A binder for this GH18 domain-containing protein from Pentapetalae has to satisfy two kinds of chemistry at once. The site includes β-strands whose backbone amides and carbonyls need hydrogen-bond partners, and around them lie aromatic and aliphatic side chains that need cover from water. A 67-residue minibinder has to meet both demands from a single fold.

The target sequence is: MLRGKKVYLTAAPQCPLPDAWIGDALTTGLFDYVWVQFYNNPPCQYNPSNAVSFEDAWKQWTSAIPADKIFLGLPAAPQAAGSGFVPASELTSTVLPTIKGSSKYGGVMLWSKYYDDLDHYSASIKSHV

The starting binder is: MIIEEDVERISTYLYYIDEPSPYPNVLVVNIISDDKEEIEEAKKIVKKLGKKLGFKYIYLHIVLPPN

Modelled complex:
């Protein structure tokens, strides 16, 4: 997929749909990847006590947005966001298996390299992404 | 309109964003390519989109794919 194009465009909306700020841009079909921020937004982020809200939001993004791939955007450390951090073991054992089957699943996006450097979150999840 | 950019190289399956919380009217776009001419054309397209849709801020992240 990546090798078939010289350039890819991405945007990183917050997970409530429609996105209040860039929703009009997202519907243009210009973006190849959409890196959805599934954090700081309890109605659509992953919650271990009620995963249905996240699963519904993921389905909405993958069905409604004209992009090739949708990415699961997450905080790389608990301190990186006010809510929505998913421990690496829970991400790899529970969350990723529910979405990797989607044809539009593109991978994981992390907020941010600074926080990832603190706890090496990416190294813990890389083989399961 | 304010335009900022940076460049980084990543793995294929893990991407980073560095803007933690967009302000209103902020457009964050990543341009994934190692072709300098295509990157410049993509920047022009994104700048036109930002003007058309009324964004005040555009952050351009130039993302170099894995070697």
């Amino acid at each position: 997929m990546l090798r078939g194009k010289k350039v890819y465009l991405t945007a990183a909306p917050q997970c409530p749909l429609p996105d209040a700020w860039i929703g009009d841009a997202l519907t243009t079909g210009l973006f190849d990847y959409v890196w959805v921020q599934f954090y700081n937004n309890p109605p659509c982020q992953y919650n271990p006590s009620n995963a249905v809200s996240f699963e519904d939001a993921w389905k909405q993004w993958t069905s409604a947005i004209p992009a090739d791939k949708i990415f699961l955007g997450l905080p790389a450390a608990p301190q990186a966001a006010g809510s929505g951090f998913v421990p690496a073991s829970e991400l790899t054992s529970t969350v990723l298996p529910t979405i990797k089957g989607s044809s539009k699943y593109g991978g994981v996006m992390l907020w941010s390299k600074y926080y990832d450097d603190l706890d090496h979150y990416s190294a813990s999840i890389k083989s399961h992404v | 309109m304010i335009i900022e950019e940076d460049v980084e190289r990543i793995s294929t399956y893990l991407y980073y964003i560095d803007e933690p919380s967009p302000y209103p009217n902020v457009l964050v776009v990543n341009i994934i390519s190692d072709d300098k001419e295509e990157i410049e054309e993509a920047k022009k397209i994104v700048k036109k989109l930002g003007k058309k849709l009324g964004f005040k801020y555009i952050y351009l992240h130039i993302v170099l794919p894995p070697n």

In the starting model, binder Tyr15 and Ile17 pair through their backbones with target Leu110, while binder Asn30 and Ile32 pair with target Thr10 and Tyr8. A binder helix lies against target Leu9, Leu30 and Phe31. All structures here are computed rather than measured, and each effect reflects how a structure prediction rates the interface. Every candidate is made from the running best and compared with it, and all replacements are in the binder.

The first candidate, I17Y, is predicted to bind more tightly. Ile17, on the binder's second strand, touches target Ala12, Trp35, Gln37, Met109 and Trp111. Tyrosine gives up Gln37 but keeps the others and the pairing with Leu110. Backbone hydrogen bonds to target Trp111 appear from both Tyr17 and binder Glu19, and binder Tyr15 now reaches target Tyr33. A broad ring plausibly suits this tryptophan-lined surface and helps seat the adjoining backbone. I17Y becomes the running best.

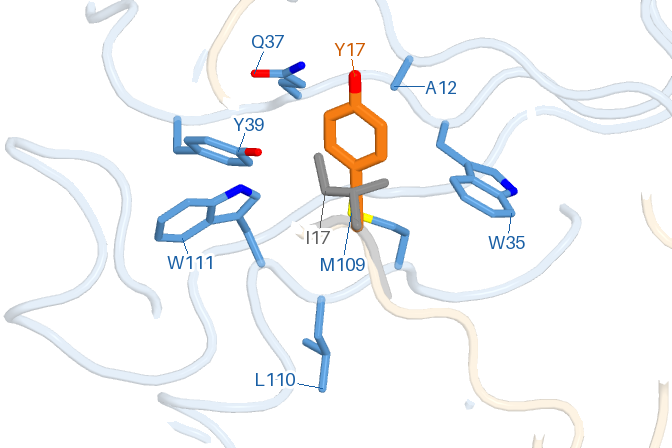
I17Y is shown near target Ala12, Trp35, Met109 and Trp111, with the old side chain gray, the new one orange and target residues blue. Throughout, dashed lines are the polar contacts of just the one model drawn; the text goes by what most predictions agree on, which may be fewer bonds.

T12L+I31S is predicted to be very harmful. Binder Thr12 sits in a loop without lasting target contact, whereas Ile31, on the third strand, rests against target Leu9. The candidate cannot be placed reliably, so its new contacts are unknown. Serine would remove a hydrophobic partner from Leu9, but the leucine at position 12 may also contribute.

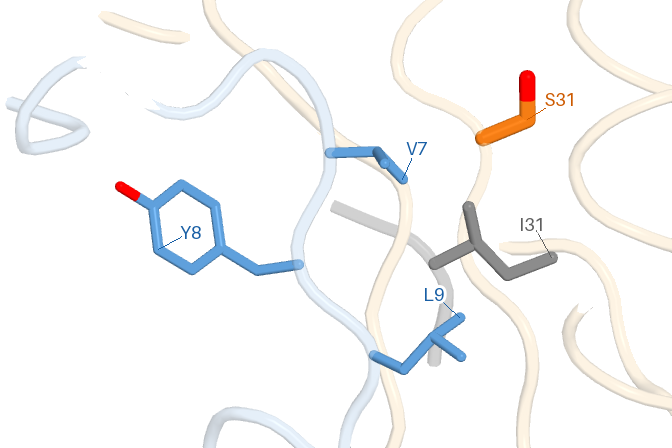
I31S is shown near target Val7, Tyr8 and Leu9, with the variant laid onto the earlier design's pose.

With Y16R+P20I, the modelled interaction gets much weaker. Binder Tyr16 lies along target Leu110, Ser112 and Lys113 and hydrogen-bonds to Asp116, while Pro20, in the following loop, only grazes Gln37 and Trp111. Again no dependable arrangement emerges. Arginine could in principle pair with Asp116, but it lacks the aromatic ring and brings positive charge near Lys113. Removing the proline may also loosen the loop, and the two effects cannot be separated.

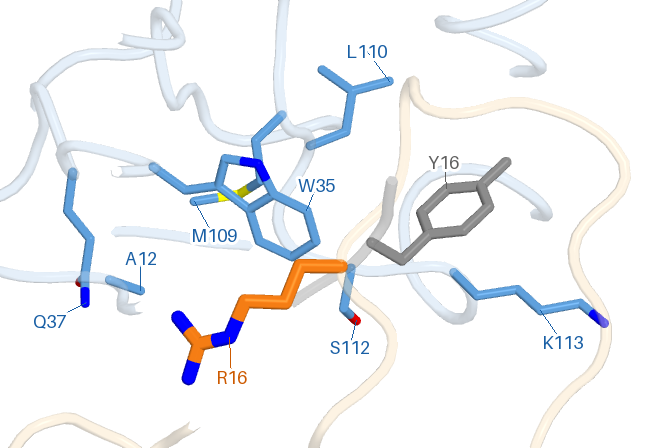
Y16R is shown with target residues including Leu110, Ser112 and Lys113.

L53I comes out behind in the prediction. Leu53, in the binder's helix, touches target Asp24 and Ala25, and isoleucine makes no persistent contact there. A contact between binder Tyr13 and target Leu2 also disappears. The two side chains are isomers, so shape is the likely issue: isoleucine branches closer to the backbone and seems not to reach the target helix as leucine does.

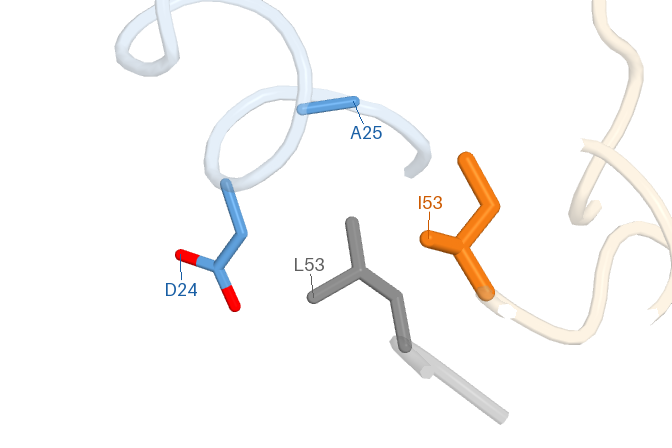
L53I is shown beside target Asp24 and Ala25.

S11E+Y23K is predicted to bind far more tightly. Both positions are in binder loops. Neither serine nor glutamate at 11 settles against the target, and lysine at 23 merely brushes target Trp21, as tyrosine does. The contacts do not explain the gain, and neither replacement can be credited alone. The pair joins I17Y in the running best.

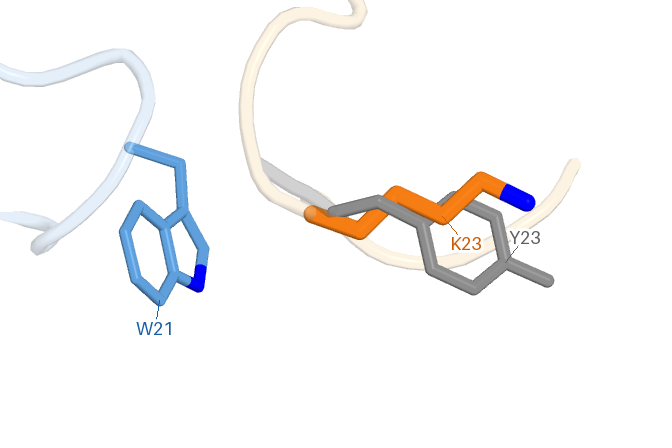
Y23K is shown beside target Trp21.

A42K is predicted to be strongly harmful. Ala42, in the binder's helix, lies just within reach of target Val7 and Leu9. Lysine makes fuller contact with Val7, and some contacts form elsewhere, but binder Ile31 loses target Leu9 and binder Tyr17 no longer rests against Trp111. A long, charged side chain in this hydrophobic corner probably shifts the surrounding fit.

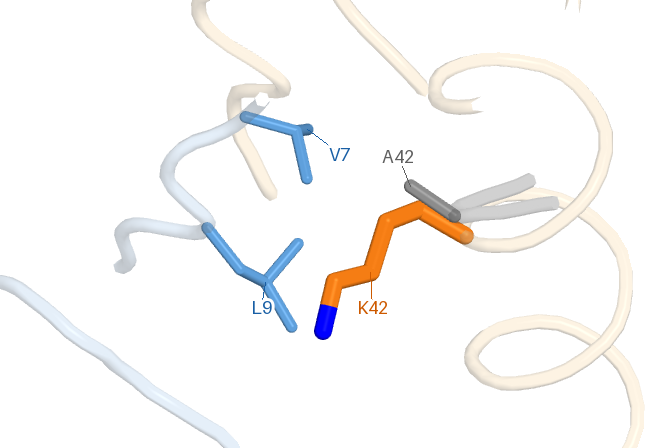
A42K is shown beside target Val7 and Leu9.

P22Q falls far behind in the prediction. Binder Pro22 nestles among target Pro13, Asp19, Trp21 and Ile22, of which glutamine retains only Trp21. Proline offers a compact, nonpolar ring and restricts its own backbone. A flexible polar side chain appears to substitute poorly in this loop-to-loop contact.

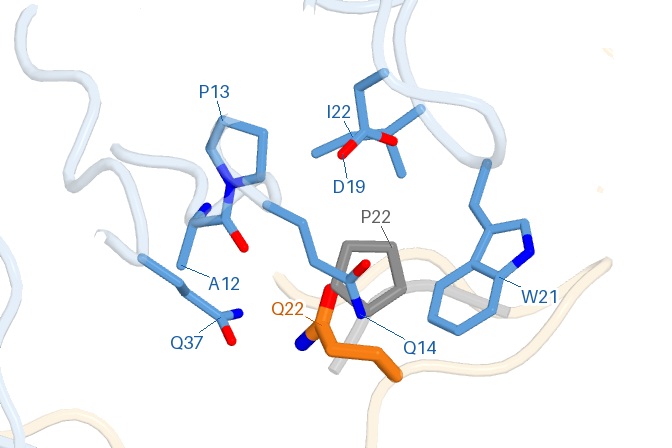
P22Q is shown among target residues including Pro13, Asp19, Trp21 and Ile22.

Y15L+P22Q is also predicted to bind much more weakly. Binder Tyr15 lies against target Tyr33, Trp35 and Phe71 and pairs with the backbone of Leu110. Leucine loses the aromatic cluster and the pairing, retaining only a faint contact with Leu110. Gln22 hydrogen-bonds to the backbone of target Ala12 but again keeps only Trp21 of proline's neighbours. Since P22Q is very costly by itself, the share due to Y15L is uncertain.

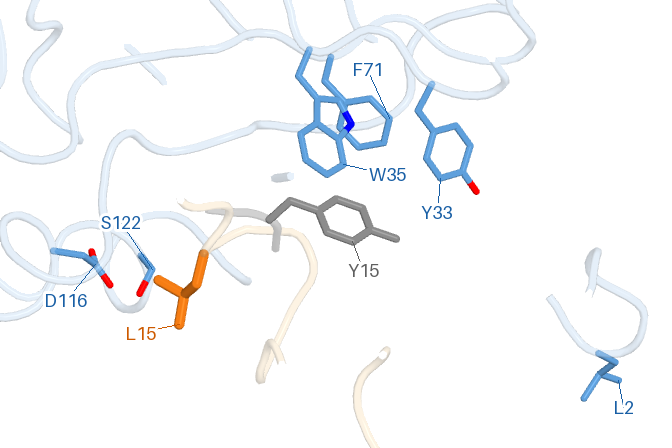
Y15L is shown with target residues including Tyr33, Trp35 and Phe71.

D18E+P20E is predicted to be helpful. In the loop after the binder's second strand, Asp18 hydrogen-bonds to the backbone of target Lys113. Glutamate keeps that bond and, being one methylene longer, also lies against Ser112. Position 20 goes from no lasting contact to a light touch on target Gln37, while binder Tyr13 loses target Leu2. The extra reach at 18 is a reasonable explanation, though it is not isolated. Both replacements enter the running best.

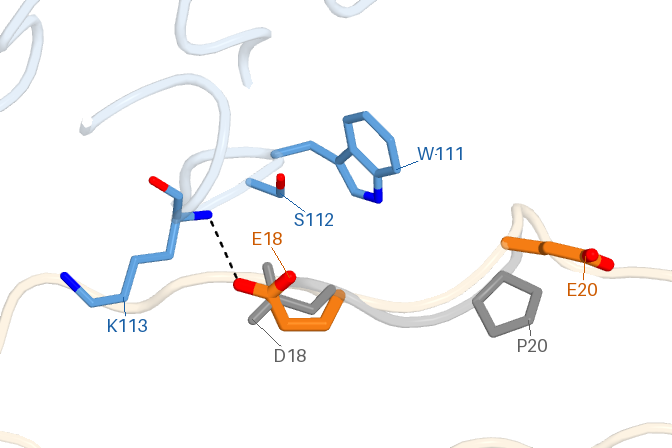
D18E+P20E is shown near target Trp111, Ser112 and Lys113.

The modelled interaction gets weaker with S33G+K48E. Ser33, just past the binder's third strand, hydrogen-bonds to the backbone of target Lys6 and touches Val7. Glycine loses the bond and scarcely meets either residue. Helix position 48 stays clear of the target with either charge. The missing serine is the visible change, although the charge reversal could act indirectly.

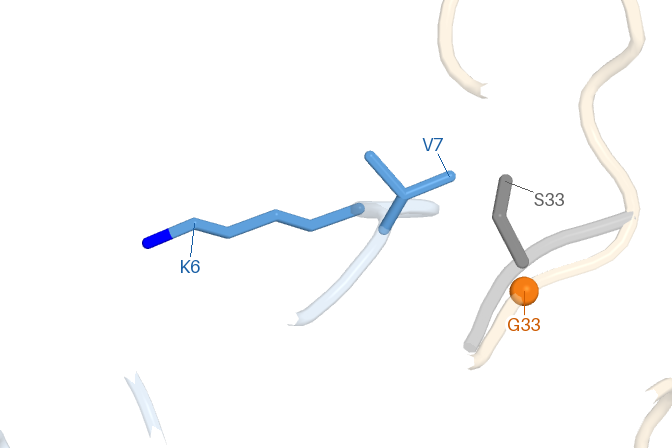
S33G is shown beside target Lys6 and Val7.

L53H+F55M is predicted to bind far more weakly. Histidine preserves the contacts of binder Leu53 with target Asp24 and Ala25, but methionine loses the hold of binder Phe55 on Ile22 and only skims Trp21. Elsewhere, binder Tyr13 and Tyr15 gain backbone bonds to target Val108, while binder Tyr17 loses its bond to Trp111 and binder Ser21 and Pro22 lose Gln14 and Pro13. This suggests a wider rearrangement, which cannot be assigned to either replacement.

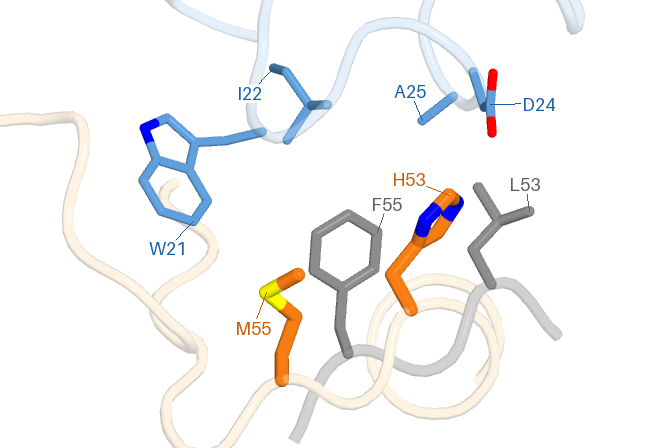
L53H+F55M is shown near target Trp21, Ile22, Asp24 and Ala25.

E18D+V46A comes out far behind in the prediction. It shortens binder Glu18, which meets target Ser112 and Lys113, and helix residue Val46, which touches target Leu9. The model finds no convincing way to dock this candidate. Aspartate is compatible with earlier running bests, which casts suspicion on the reduced cover for Leu9. Those designs have proline at 20, however, so the inference is tentative.

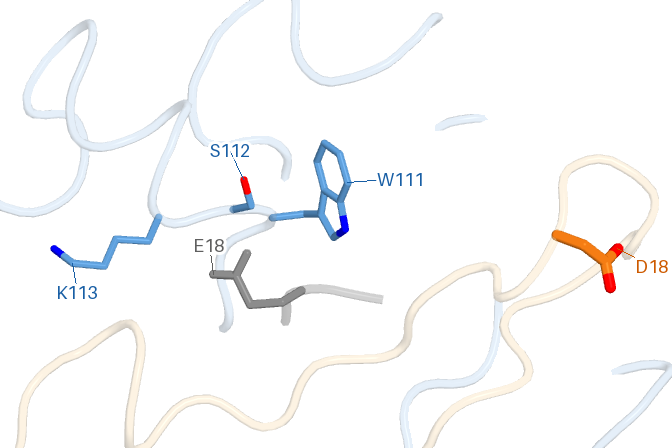
E18D is shown near target Trp111, Ser112 and Lys113, with the variant laid onto the earlier design's pose.

L49M is predicted to be harmless, with no clear gain. Leu49, in the binder's helix, covers target Leu30 and Phe31. Methionine keeps both and extends to Ala25, and a few contacts appear elsewhere. The patch seems to accept either long hydrophobic side chain, and added contacts need not mean an advantage. The running best keeps leucine.

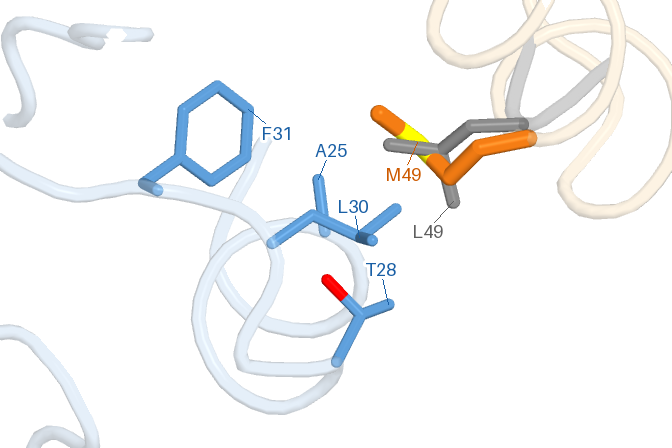
L49M is shown near target Ala25, Thr28, Leu30 and Phe31.

For I32N+L49V, the modelled interaction gets much weaker. Binder Ile32 pairs with the backbone of target Tyr8 and lies across Tyr8, Thr10 and Tyr33. Asparagine keeps its contact and pairing with Tyr8 and adds a hydrogen bond there, but abandons Thr10 and Tyr33. The shorter Val49 keeps target Leu30 and loses Phe31. Binder Asn30 also loses part of its grip on Thr10, and binder Ile45 leaves Leu30. The new bond apparently cannot offset the combined losses.

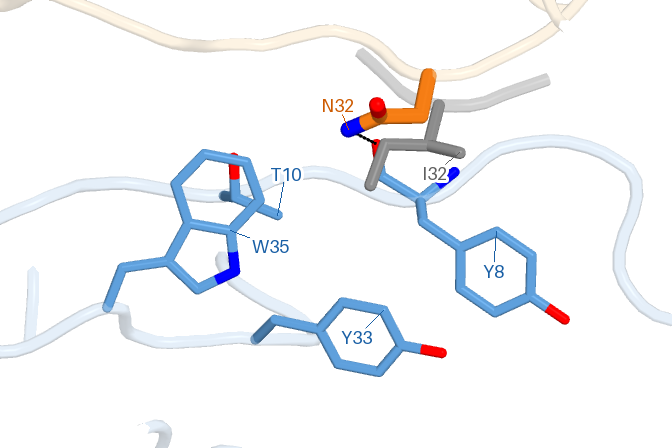
I32N is shown near target Tyr8, Thr10, Tyr33 and Trp35.

Y15L+S21P is predicted to be severely harmful. Binder Leu15 leaves the aromatic cluster and the backbone pairing with target Leu110, lying instead against Val108, Leu110 and Ser122. Binder Ser21 touches target Gln14 and hydrogen-bonds to Gln37, whereas proline, lacking a hydroxyl, rests against Trp111. Binder Tyr17 also loses its bond to Trp111. Both candidates carrying Leu15 lose the aromatic contacts, which is consistent with a preference for tyrosine, but neither tests it alone.

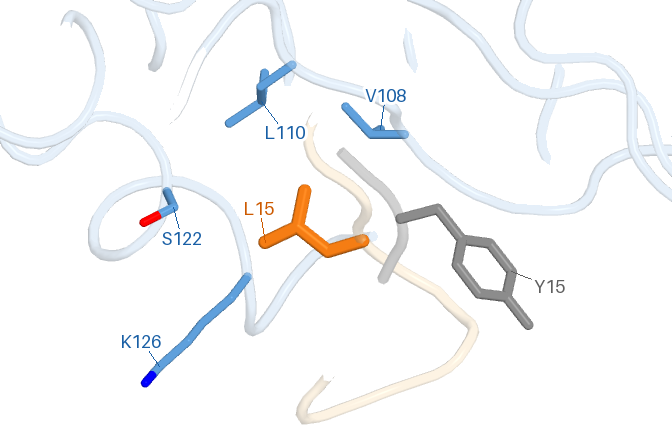
Y15L is shown near target Val108, Leu110, Ser122 and Lys126, with the old binder laid onto the new pose.

S33I+L49A is predicted to bind much more weakly. Isoleucine removes the hydroxyl of binder Ser33, which is bonded to the backbone of target Lys6, and alanine is probably too short to replace binder Leu49 over target Leu30 and Phe31. No trustworthy placement results, so either change or both may be responsible.

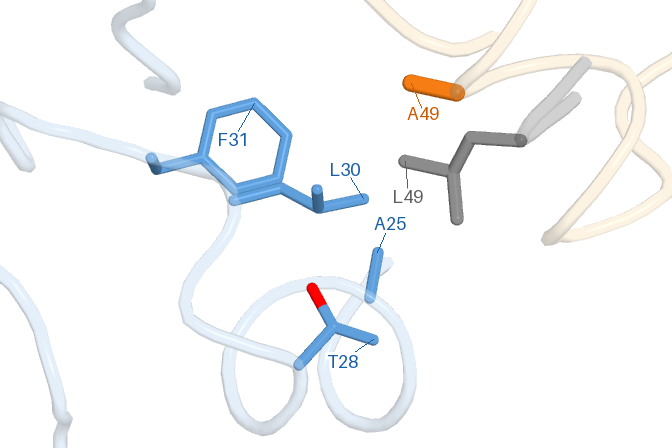
L49A is shown near target Ala25, Thr28, Leu30 and Phe31.

The best design overall carries S11E+I17Y+D18E+P20E+Y23K. It comes out far ahead of the start in the prediction, and its interface is modelled with confidence.

Its sequence is: MIIEEDVERIETYLYYYEEESPKPNVLVVNIISDDKEEIEEAKKIVKKLGKKLGFKYIYLHIVLPPN

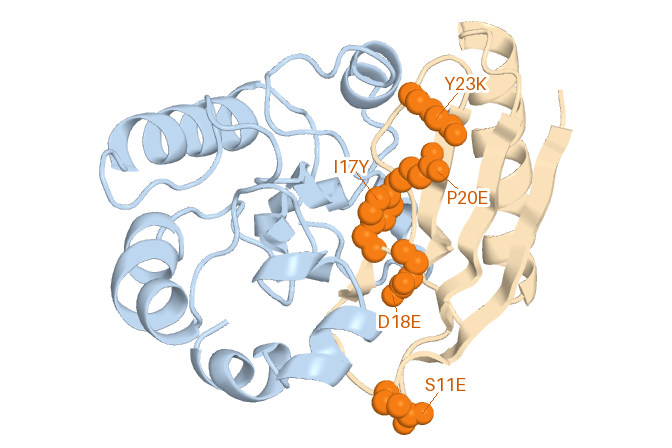
The whole final complex is shown with the target pale blue, the binder pale orange and the side chains that differ from the start as orange spheres.

The predictions favor a binder that pairs one strand with target Leu110 and another with Tyr8 and Thr10, then covers the surrounding hydrophobic surface. On the binder, single replacements support tyrosine at 17 against target Trp35 and Trp111, proline at 22 beside Trp21 and Ile22, a small residue at 42, leucine or methionine at 49, and leucine over isoleucine at 53.

Paired replacements give less certain support to tyrosines at binder positions 15 and 16, hydrophobic side chains at 31, 32 and 46, phenylalanine at 55, and hydrogen-bonding serines at 21 and 33. Glu18 with Glu20, and Glu11 with Lys23, are favored as pairs, the latter for reasons the contacts do not reveal. The predictions disfavor a long, charged side chain beside target Val7 and Leu9, shortened cover over Leu9, Leu30 and Phe31, and trading a close nonpolar fit for an isolated hydrogen bond.